Target, the bacterial nucleotide exchange factor GrpE: MENDSTQTEEKDIAQQDDQTQNQEQENTLEQEDYQKKYQELQENYVRVHADFENTKKRLERDKYQALEYAYEKIARDLLPILDTLEKALESAKDAQSSEAIAQGLELTIENLHKVLAKHGIEAIKCDEKFDPNIHDAIMQVPSDQKEDGDIVQVLQKGYKYKERVLRPAMVSIAKN

Starting design, a 71-residue minibinder: MSERERIRKAFLEAQEAFNRIVEEYEDDESEPAKDLRILGLIMRGNFLMAEGDEEGAEEAFEEVEERLRRR

Folding the sequences together gives this model.
């Protein structure tokens, strides 16, 4: 407690000492009480703000997960359409029957792939080596040009969203 | 049915299936849904060009440009 300038001579000091000692004890107890309440308020303030920040982070994560799910669902719905178009293009090229239709199919497939790529969806590469994490070997065929276990033909394209496989590529592999 | 007609039918069926997906997301204002609607117009334009309907194709592509301008 801050000492007051009211202290006086020893007789009066003895009586004022008793009152001053009582006031110092009360003021000290009040100061300790306020200090404890201040510490509790600080601790509560920190906890409330930590709880708020954790809630905010969780809500932001949930939002991004929902957006990612929507992208994935749309991409999965488009894959059968891509398959139909690509089979039609293959038939048009094999038949050599209509250049205009083949061109229209080719442009449509190209535009579909560009939009998918814009949203992080890409065709799975099927260069040479089989990878069971991204390819599905559904048929074995003899091949003069490929080593045993290498990819011979892509039977259905696979797609990935960033690093996550949406659908593996269905391939044939060489068995010599 | 001729091989050309089989191929044309496959193209048309793919377009119709795609349009049903576009309708599913008709009220969705997300960027993928907006791109889906634009892609549907591009597919229609490409099909109409393949049919020789240049006027219809131009109409579809003009709508694509208009929607891109609004974004």
């Amino acid at each position: 407690m801050e000492n007051d300038s009211t202290q006086t001579e020893e007789k009066d000091i003895a009586q004022q000492d008793d009152q001053t000692q009582n006031q110092e004890q009360e003021n000290t107890l009040e100061q300790e009480d306020y200090q404890k309440k201040y510490q509790e308020l600080q601790e509560n303030y920190v906890r409330v703000h930590a709880d708020f920040e954790n809630t905010k982070k969780r809500l932001e994560r949930d939002k991004y997960q929902a957006l990612e799910y929507a992208y994935e669902k749309i991409a999965r719905d488009l894959l059968p359409i891509l398959d139909t178009l690509e089979k039609a293009l293959e038939s048009a090229k094999d038949a050599q029957s209509s250049e205009a239709i083949a061109q229209g199919l080719e442009l449509t497939i190209e535009n579909l792939h560009k939009v998918l790529a814009k949203h992080g969806i890409e065709a799975i590469k099927c260069d040479e080596k089989f990878d069971p994490n991204i390819h599905d070997a559904i048929m074995q065929v003899p091949s003069d040009q490929k080593e045993d276990g290498d990819i011979v033909q892509v039977l259905q394209k696979g797609y990935k969203y960033k690093e996550r496989v949406l659908r593996p590529a269905m391939v044939s592999i060489a068995k010599n | 049915m001729s091989e050309r007609e089989r191929i044309r039918k496959a193209f048309l069926e793919a377009q119709e299936a795609f349009n049903r997906i576009v309708e599913e997301y008709e009220d969705d204002e997300s960027e993928p849904a907006k791109d889906l609607r634009i892609l549907g117009l591009i597919m229609r334009g490409n099909f109409l060009m393949a049919e020789g309907d240049e006027e219809g194709a131009e109409e579809a592509f003009e709508e694509v440009e208009e929607r891109l301008r609004r974004r």

The site is a mostly helical surface of GrpE between Tyr71 and Ile121, mixing nonpolar side chains with polar and charged ones. The binder lays its first two helices against it. Every structure and outcome here is computed by prediction, and none is measured in an assay.

The first mutant is Y25T/D35R. Binder Tyr25 hydrogen-bonds to target Lys73 and rests on Ile74, while binder Asp35 forms a salt bridge with Lys118 and a hydrogen bond with His119. Predicted binding deteriorates sharply versus the starting design, and no reliable complex emerges. Threonine probably cannot reach as far as tyrosine, and arginine would face a like charge, but their effects cannot be separated.

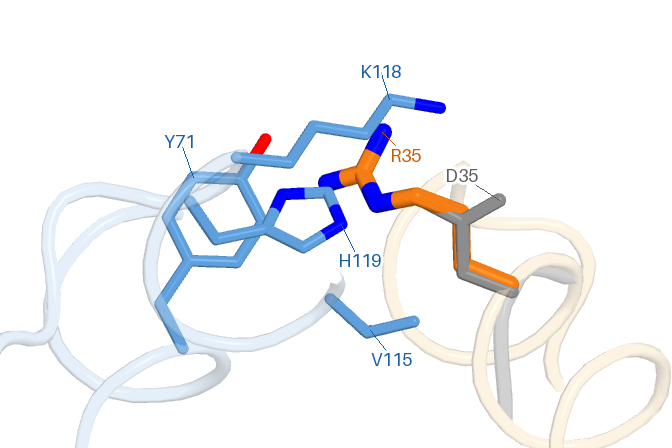
D35R, laid onto the earlier pose, by target Tyr71, Val115, Lys118 and His119, with the old side chain gray, the new one orange and target residues blue. Only one of the repeated predictions is pictured each time, with dashes for its possible hydrogen bonds; the text counts only contacts that most of the models share.

F11H/R71Y replaces binder Phe11, which lies against target Leu85, Gly104, Leu105 and Thr108, and binder Arg71, near the like charge of target Lys118. Engagement likely fades greatly, leaving the placement uncertain. A polar ring in a largely nonpolar hollow may cost more than any relief of repulsion returns.

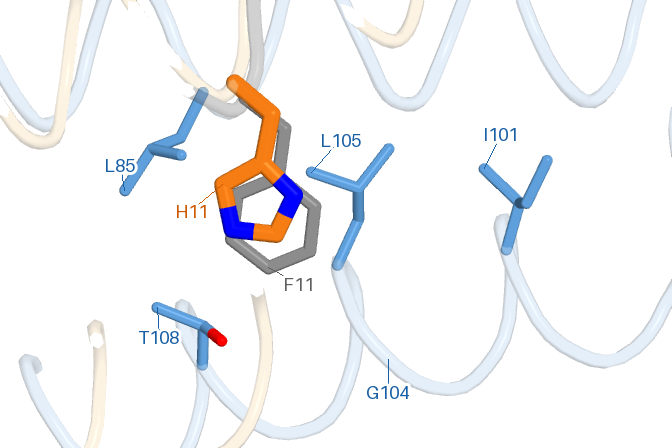
F11H with target Leu85, Ile101, Gly104, Leu105 and Thr108.

A10G removes a methyl group that grazes target Thr84 and Ala88. The expected effect on affinity is detrimental. Gly10 brushes only Thr84, although binder Arg4 now meets target Ile101. Glycine's flexibility may weaken the first helix.

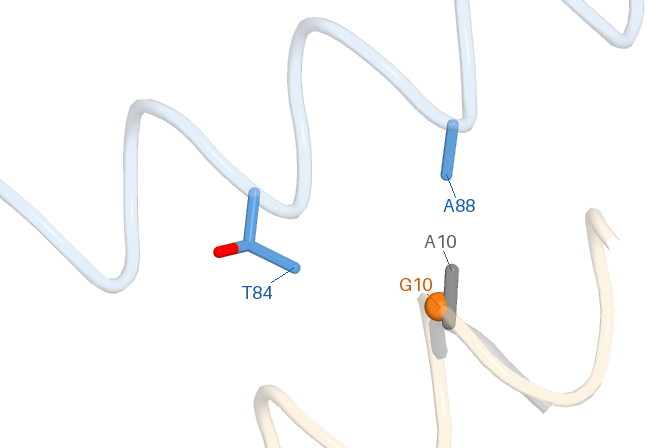
A10G with target Thr84 and Ala88.

L39V shortens a second-helix side chain that touches target Asn111, Leu112 and Val115. Under this mutation, predicted affinity moves downward. Val39 keeps Leu112 and Val115 but loses Asn111, suggesting that it underfills the space.

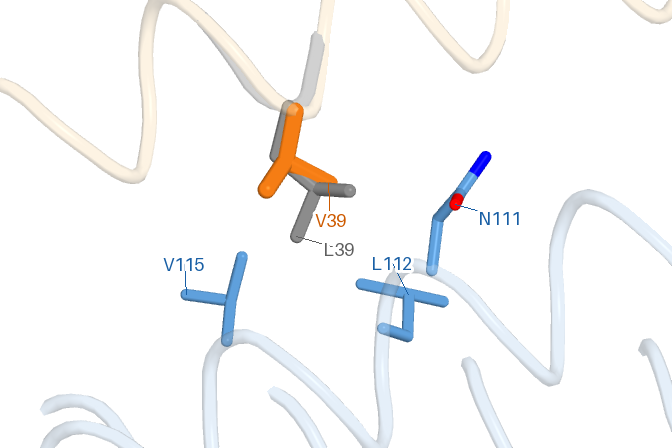
L39V with target Asn111, Leu112 and Val115.

A50R changes an alanine nestled against target Ala100 and Ile101. This is probably a much worse binder, and it has no dependable docked structure. A long, charged side chain seems ill suited to such a close nonpolar contact.

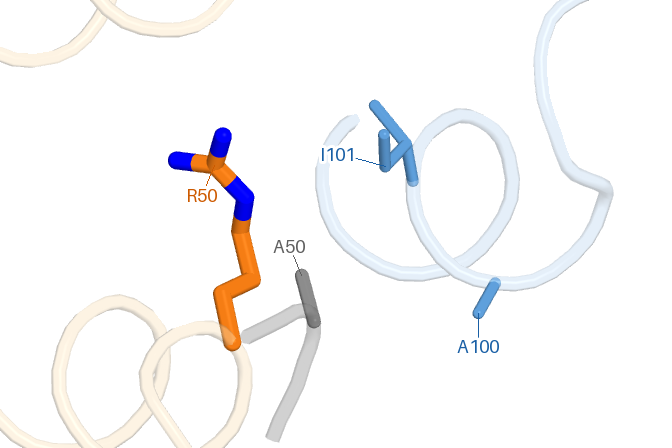
A50R with target Ala100 and Ile101.

E3R/F11Q alters binder Glu3, which skims target Ser91 and Ala95, and Phe11 in its hollow by Leu85 and Leu105. The mutant likely ranks far below the working design, still the starting sequence, and its binding mode is unresolved. Trading the ring for a polar amide is the likelier cause, though it is not isolated.

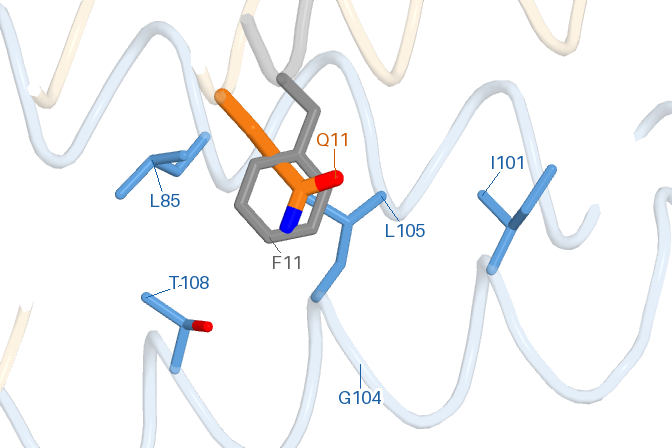
F11Q with target Leu85, Ile101, Gly104, Leu105 and Thr108.

F11E/A17I pairs another replacement of that ring with a change to binder Ala17, which sits on target Ile81. Modelled binding deteriorates steeply, with no trustworthy arrangement of the chains. Burying a carboxylate among leucines would be costly, and isoleucine may also crowd Ile81.

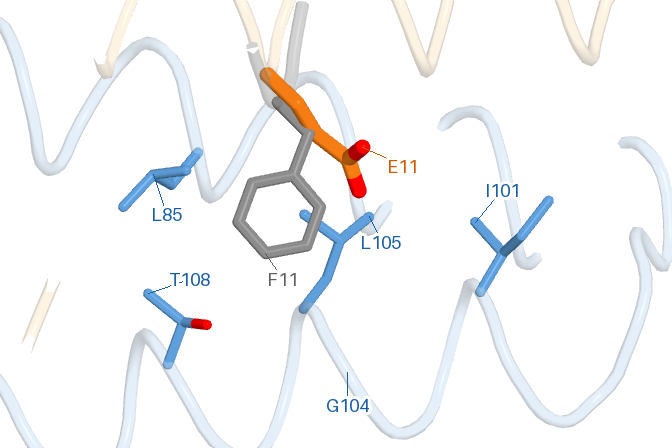
F11E with target Leu85, Ile101, Gly104, Leu105 and Thr108.

R4E/A10G reverses the charge of binder Arg4, which has no consistent target partner, and again removes the methyl near target Thr84 and Ala88. Engagement likely intensifies. Glu4 lies against target Ile101, Gly10 grazes Thr84, and binder Ala14 gains contact with Thr84. Since A10G alone fares worse, R4E appears responsible, at least alongside glycine. The contacts do not clearly explain why, although an acidic residue near a helix's N-terminus can stabilize it. Both mutations are carried forward in the working design.

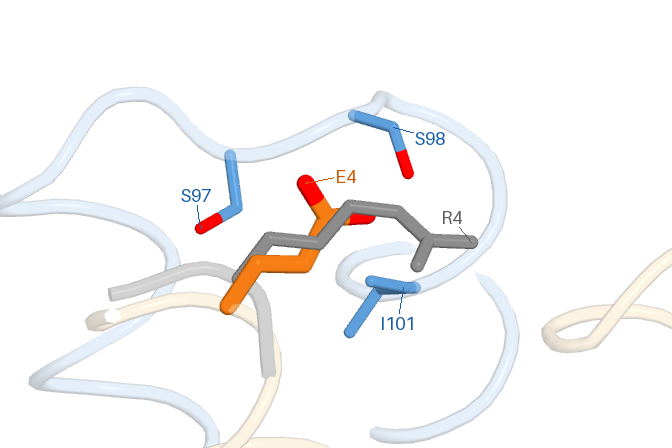
R4E with target Ser97, Ser98 and Ile101.

I7R/D35N changes binder Ile7, which rests on target Ser91 and Ala92, and Asp35, the partner of Lys118 and His119. The expected effect on affinity is strongly detrimental, and the model finds no convincing complex. Arginine may not fit the snug first site, while asparagine gives up the salt bridge. Either could suffice.

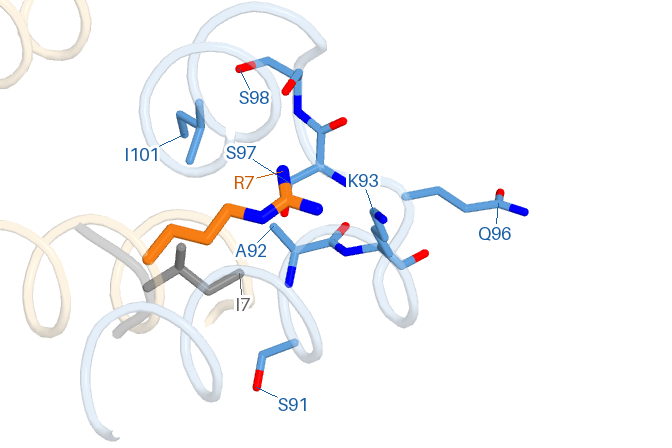
I7R, laid onto the earlier pose, by target Ser91, Ala92, Lys93, Gln96, Ser97, Ser98 and Ile101.

F11L alone replaces the ring against target Leu85, Gly104, Leu105 and Thr108. Predicted affinity moves far downward, and the binder's position becomes uncertain. Leucine is also nonpolar, so hydrophobicity seems insufficient. The opening left by Gly104, which has no side chain, probably calls for a broad, flat ring.

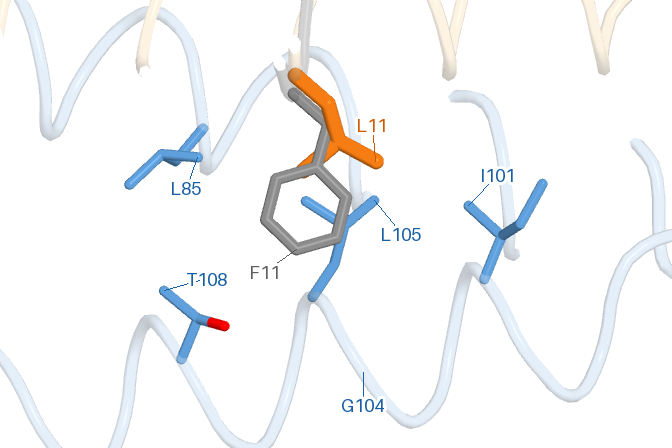
F11L with target Leu85, Ile101, Gly104, Leu105 and Thr108.

I21R/L39F changes binder Ile21, on target Asp77, Leu78 and Ile81, and Leu39, on Asn111, Leu112 and Val115. This is probably a worse binder. Arg21 keeps only Asp77, while Phe39 gains Thr108 and loses Val115. Binder Glu4 gains a hydrogen bond to target Ser98, but binder Phe18 leaves Leu112 and binder Glu24 loses its salt bridge to Lys73. The disrupted nonpolar packing plausibly outweighs the gains.

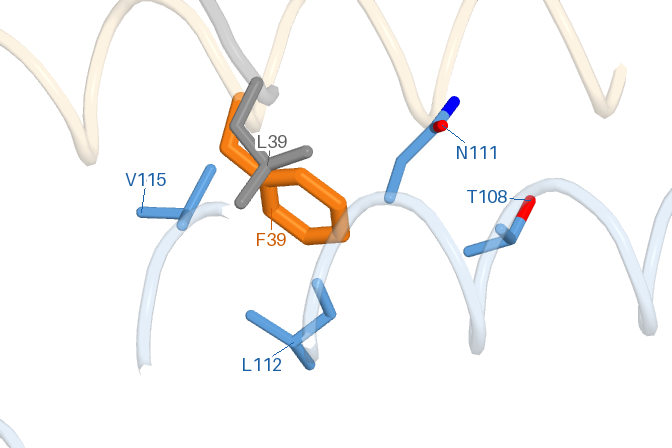
L39F with target Thr108, Asn111, Leu112 and Val115.

F11I/F18D replaces Phe11, by target Leu85 and Leu105, and Phe18, which contacts Leu78, Ile81 and Leu112. The mutant likely ranks far below the working design and yields no credible complex. Isoleucine presumably shares leucine's shortcoming, and aspartate would bring charge into a nonpolar patch.

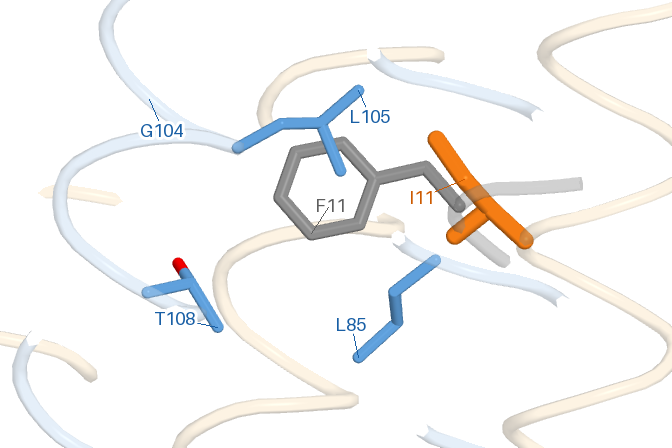
F11I with target Leu85, Gly104, Leu105 and Thr108.

L39F now appears alone, enlarging the side chain on target Asn111, Leu112 and Val115. Computed binding deteriorates versus the working design. Phe39 retains those partners and adds Thr108, yet binder Phe18 again loses Leu112. The ring may crowd its neighbor, so extra contacts need not mean a better fit.

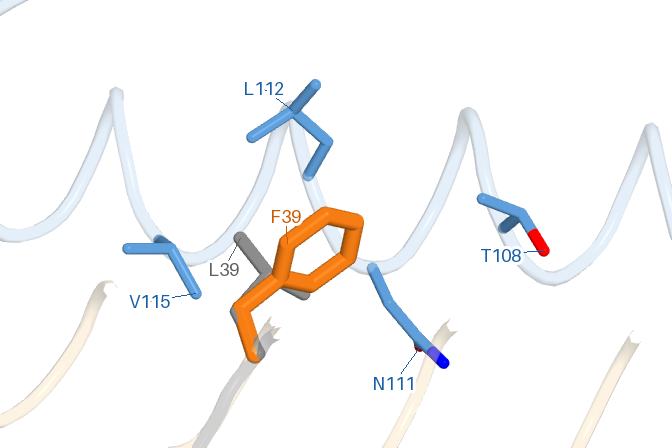
L39F with target Thr108, Asn111, Leu112 and Val115.

R8A/L39D changes binder Arg8, which leans on target Ile101, and Leu39 at the same Asn111, Leu112 and Val115 patch. Engagement likely fades severely, with no reliable placement. Aspartate is both short and charged for this spot, and trimming Arg8 may add to the loss.

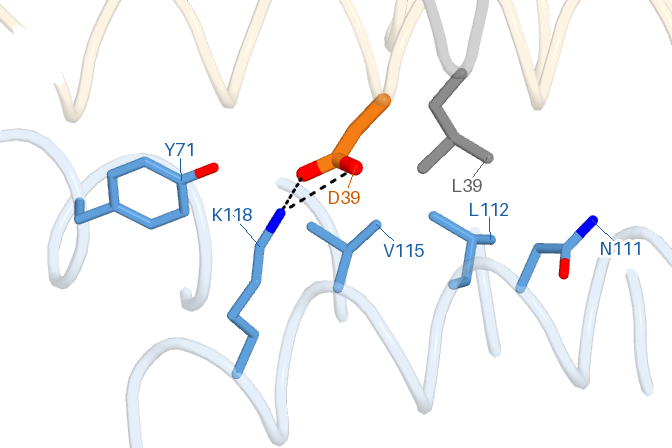
L39D with target Tyr71, Asn111, Leu112, Val115 and Lys118.

A17I/I21L alters binder Ala17, on target Ile81, and Ile21, on Asp77, Leu78 and Ile81. The expected effect on affinity is severely detrimental, and the docking is unresolved. Both changes preserve nonpolar character, which points to shape. A17I features in two large losses, but never alone, so crowding there remains a suspicion.

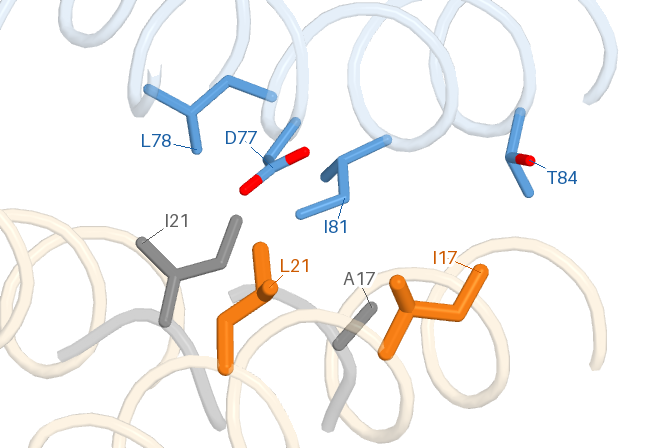
I21L and A17I with target Asp77, Leu78, Ile81 and Thr84.

F18L/E24Q changes binder Phe18, on target Leu78, Ile81 and Leu112, and Glu24, which pairs with Lys73 but lies near the like charge of Asp77. Predicted affinity hardly moves. Leu18 keeps only Ile81, and Gln24 skims Lys73 and Asp77. Binder Tyr25 gains a hydrogen bond to Asp77, while binder Ile21 and Leu36 lose Leu78 and Ile74, respectively. Reduced repulsion and the new bond may offset the losses. The working design is unchanged.

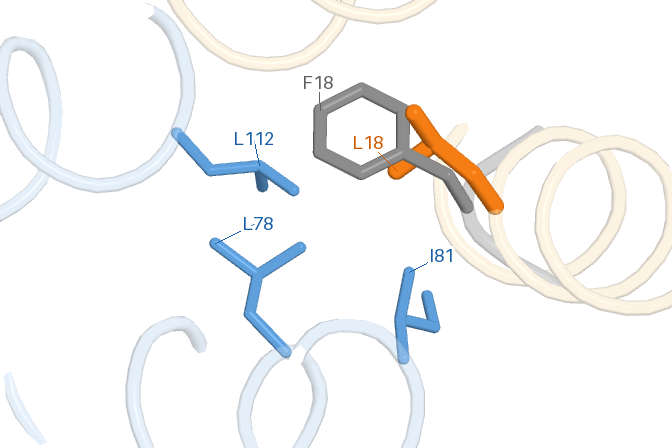
F18L with target Leu78, Ile81 and Leu112.

P32F replaces a second-helix proline that touches target Tyr71 and His119. With it, the binder likely ranks above the working design. Phe32 keeps both partners and extends to Ile74, Leu116 and Ile121, apparently filling a nonpolar pocket beyond proline's reach. Binder Leu36 loses target Ile74, and binder Arg71 no longer sits near Lys118. The mutation is kept.

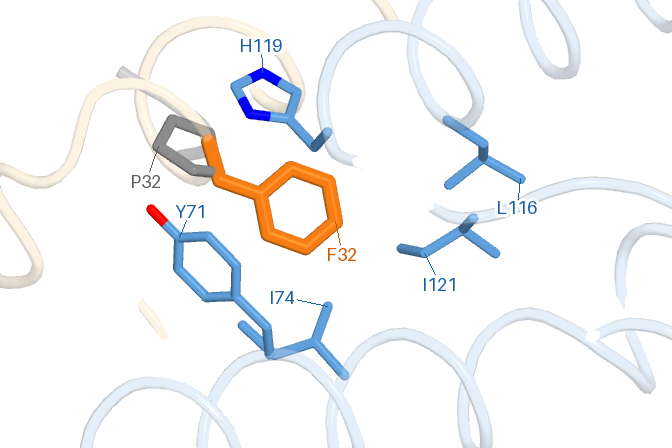
P32F with target Tyr71, Ile74, Leu116, His119 and Ile121.

The best design overall is R4E/A10G/P32F, predicted to bind far better than the start and with a confidently modelled interface: MSEEERIRKGFLEAQEAFNRIVEEYEDDESEFAKDLRILGLIMRGNFLMAEGDEEGAEEAFEEVEERLRRR

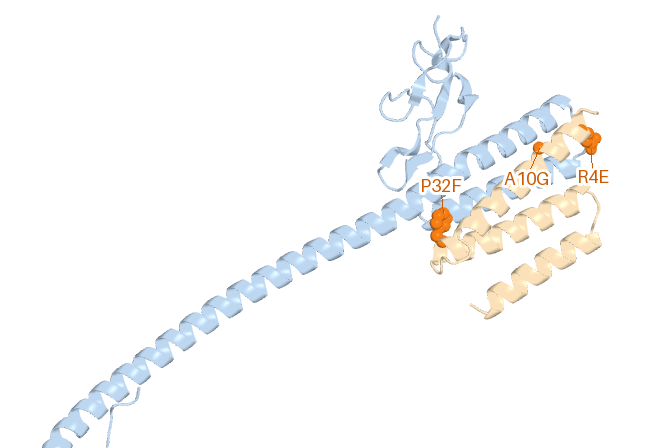
The final complex, with the target pale blue, the binder pale orange and side chains that differ from the start as orange spheres.

For this target, the predictions favor closely fitted nonpolar side chains. Binder position 11 wants phenylalanine against target Leu85, Gly104, Leu105 and Thr108; every mutant replacing it loses heavily, even with leucine alone. Position 32 benefits from phenylalanine reaching Ile74, Leu116 and Ile121. Position 39 prefers leucine on Leu112 and Val115 to either smaller valine or larger phenylalanine, and position 50 prefers small alanine to arginine beside Ile101. Glu4 is favored in combination with Gly10, but glycine alone is not.

Evidence from paired mutations is less certain. It supports keeping binder Ile7, Ala17 and Ile21, a nonpolar residue at 18, and the polar links from Tyr25 to target Lys73 and from Asp35 to target Lys118 and His119. The predictions argue against burying charge in the nonpolar patches, adding bulk where the fit is already close, and treating hydrophobic side chains as interchangeable.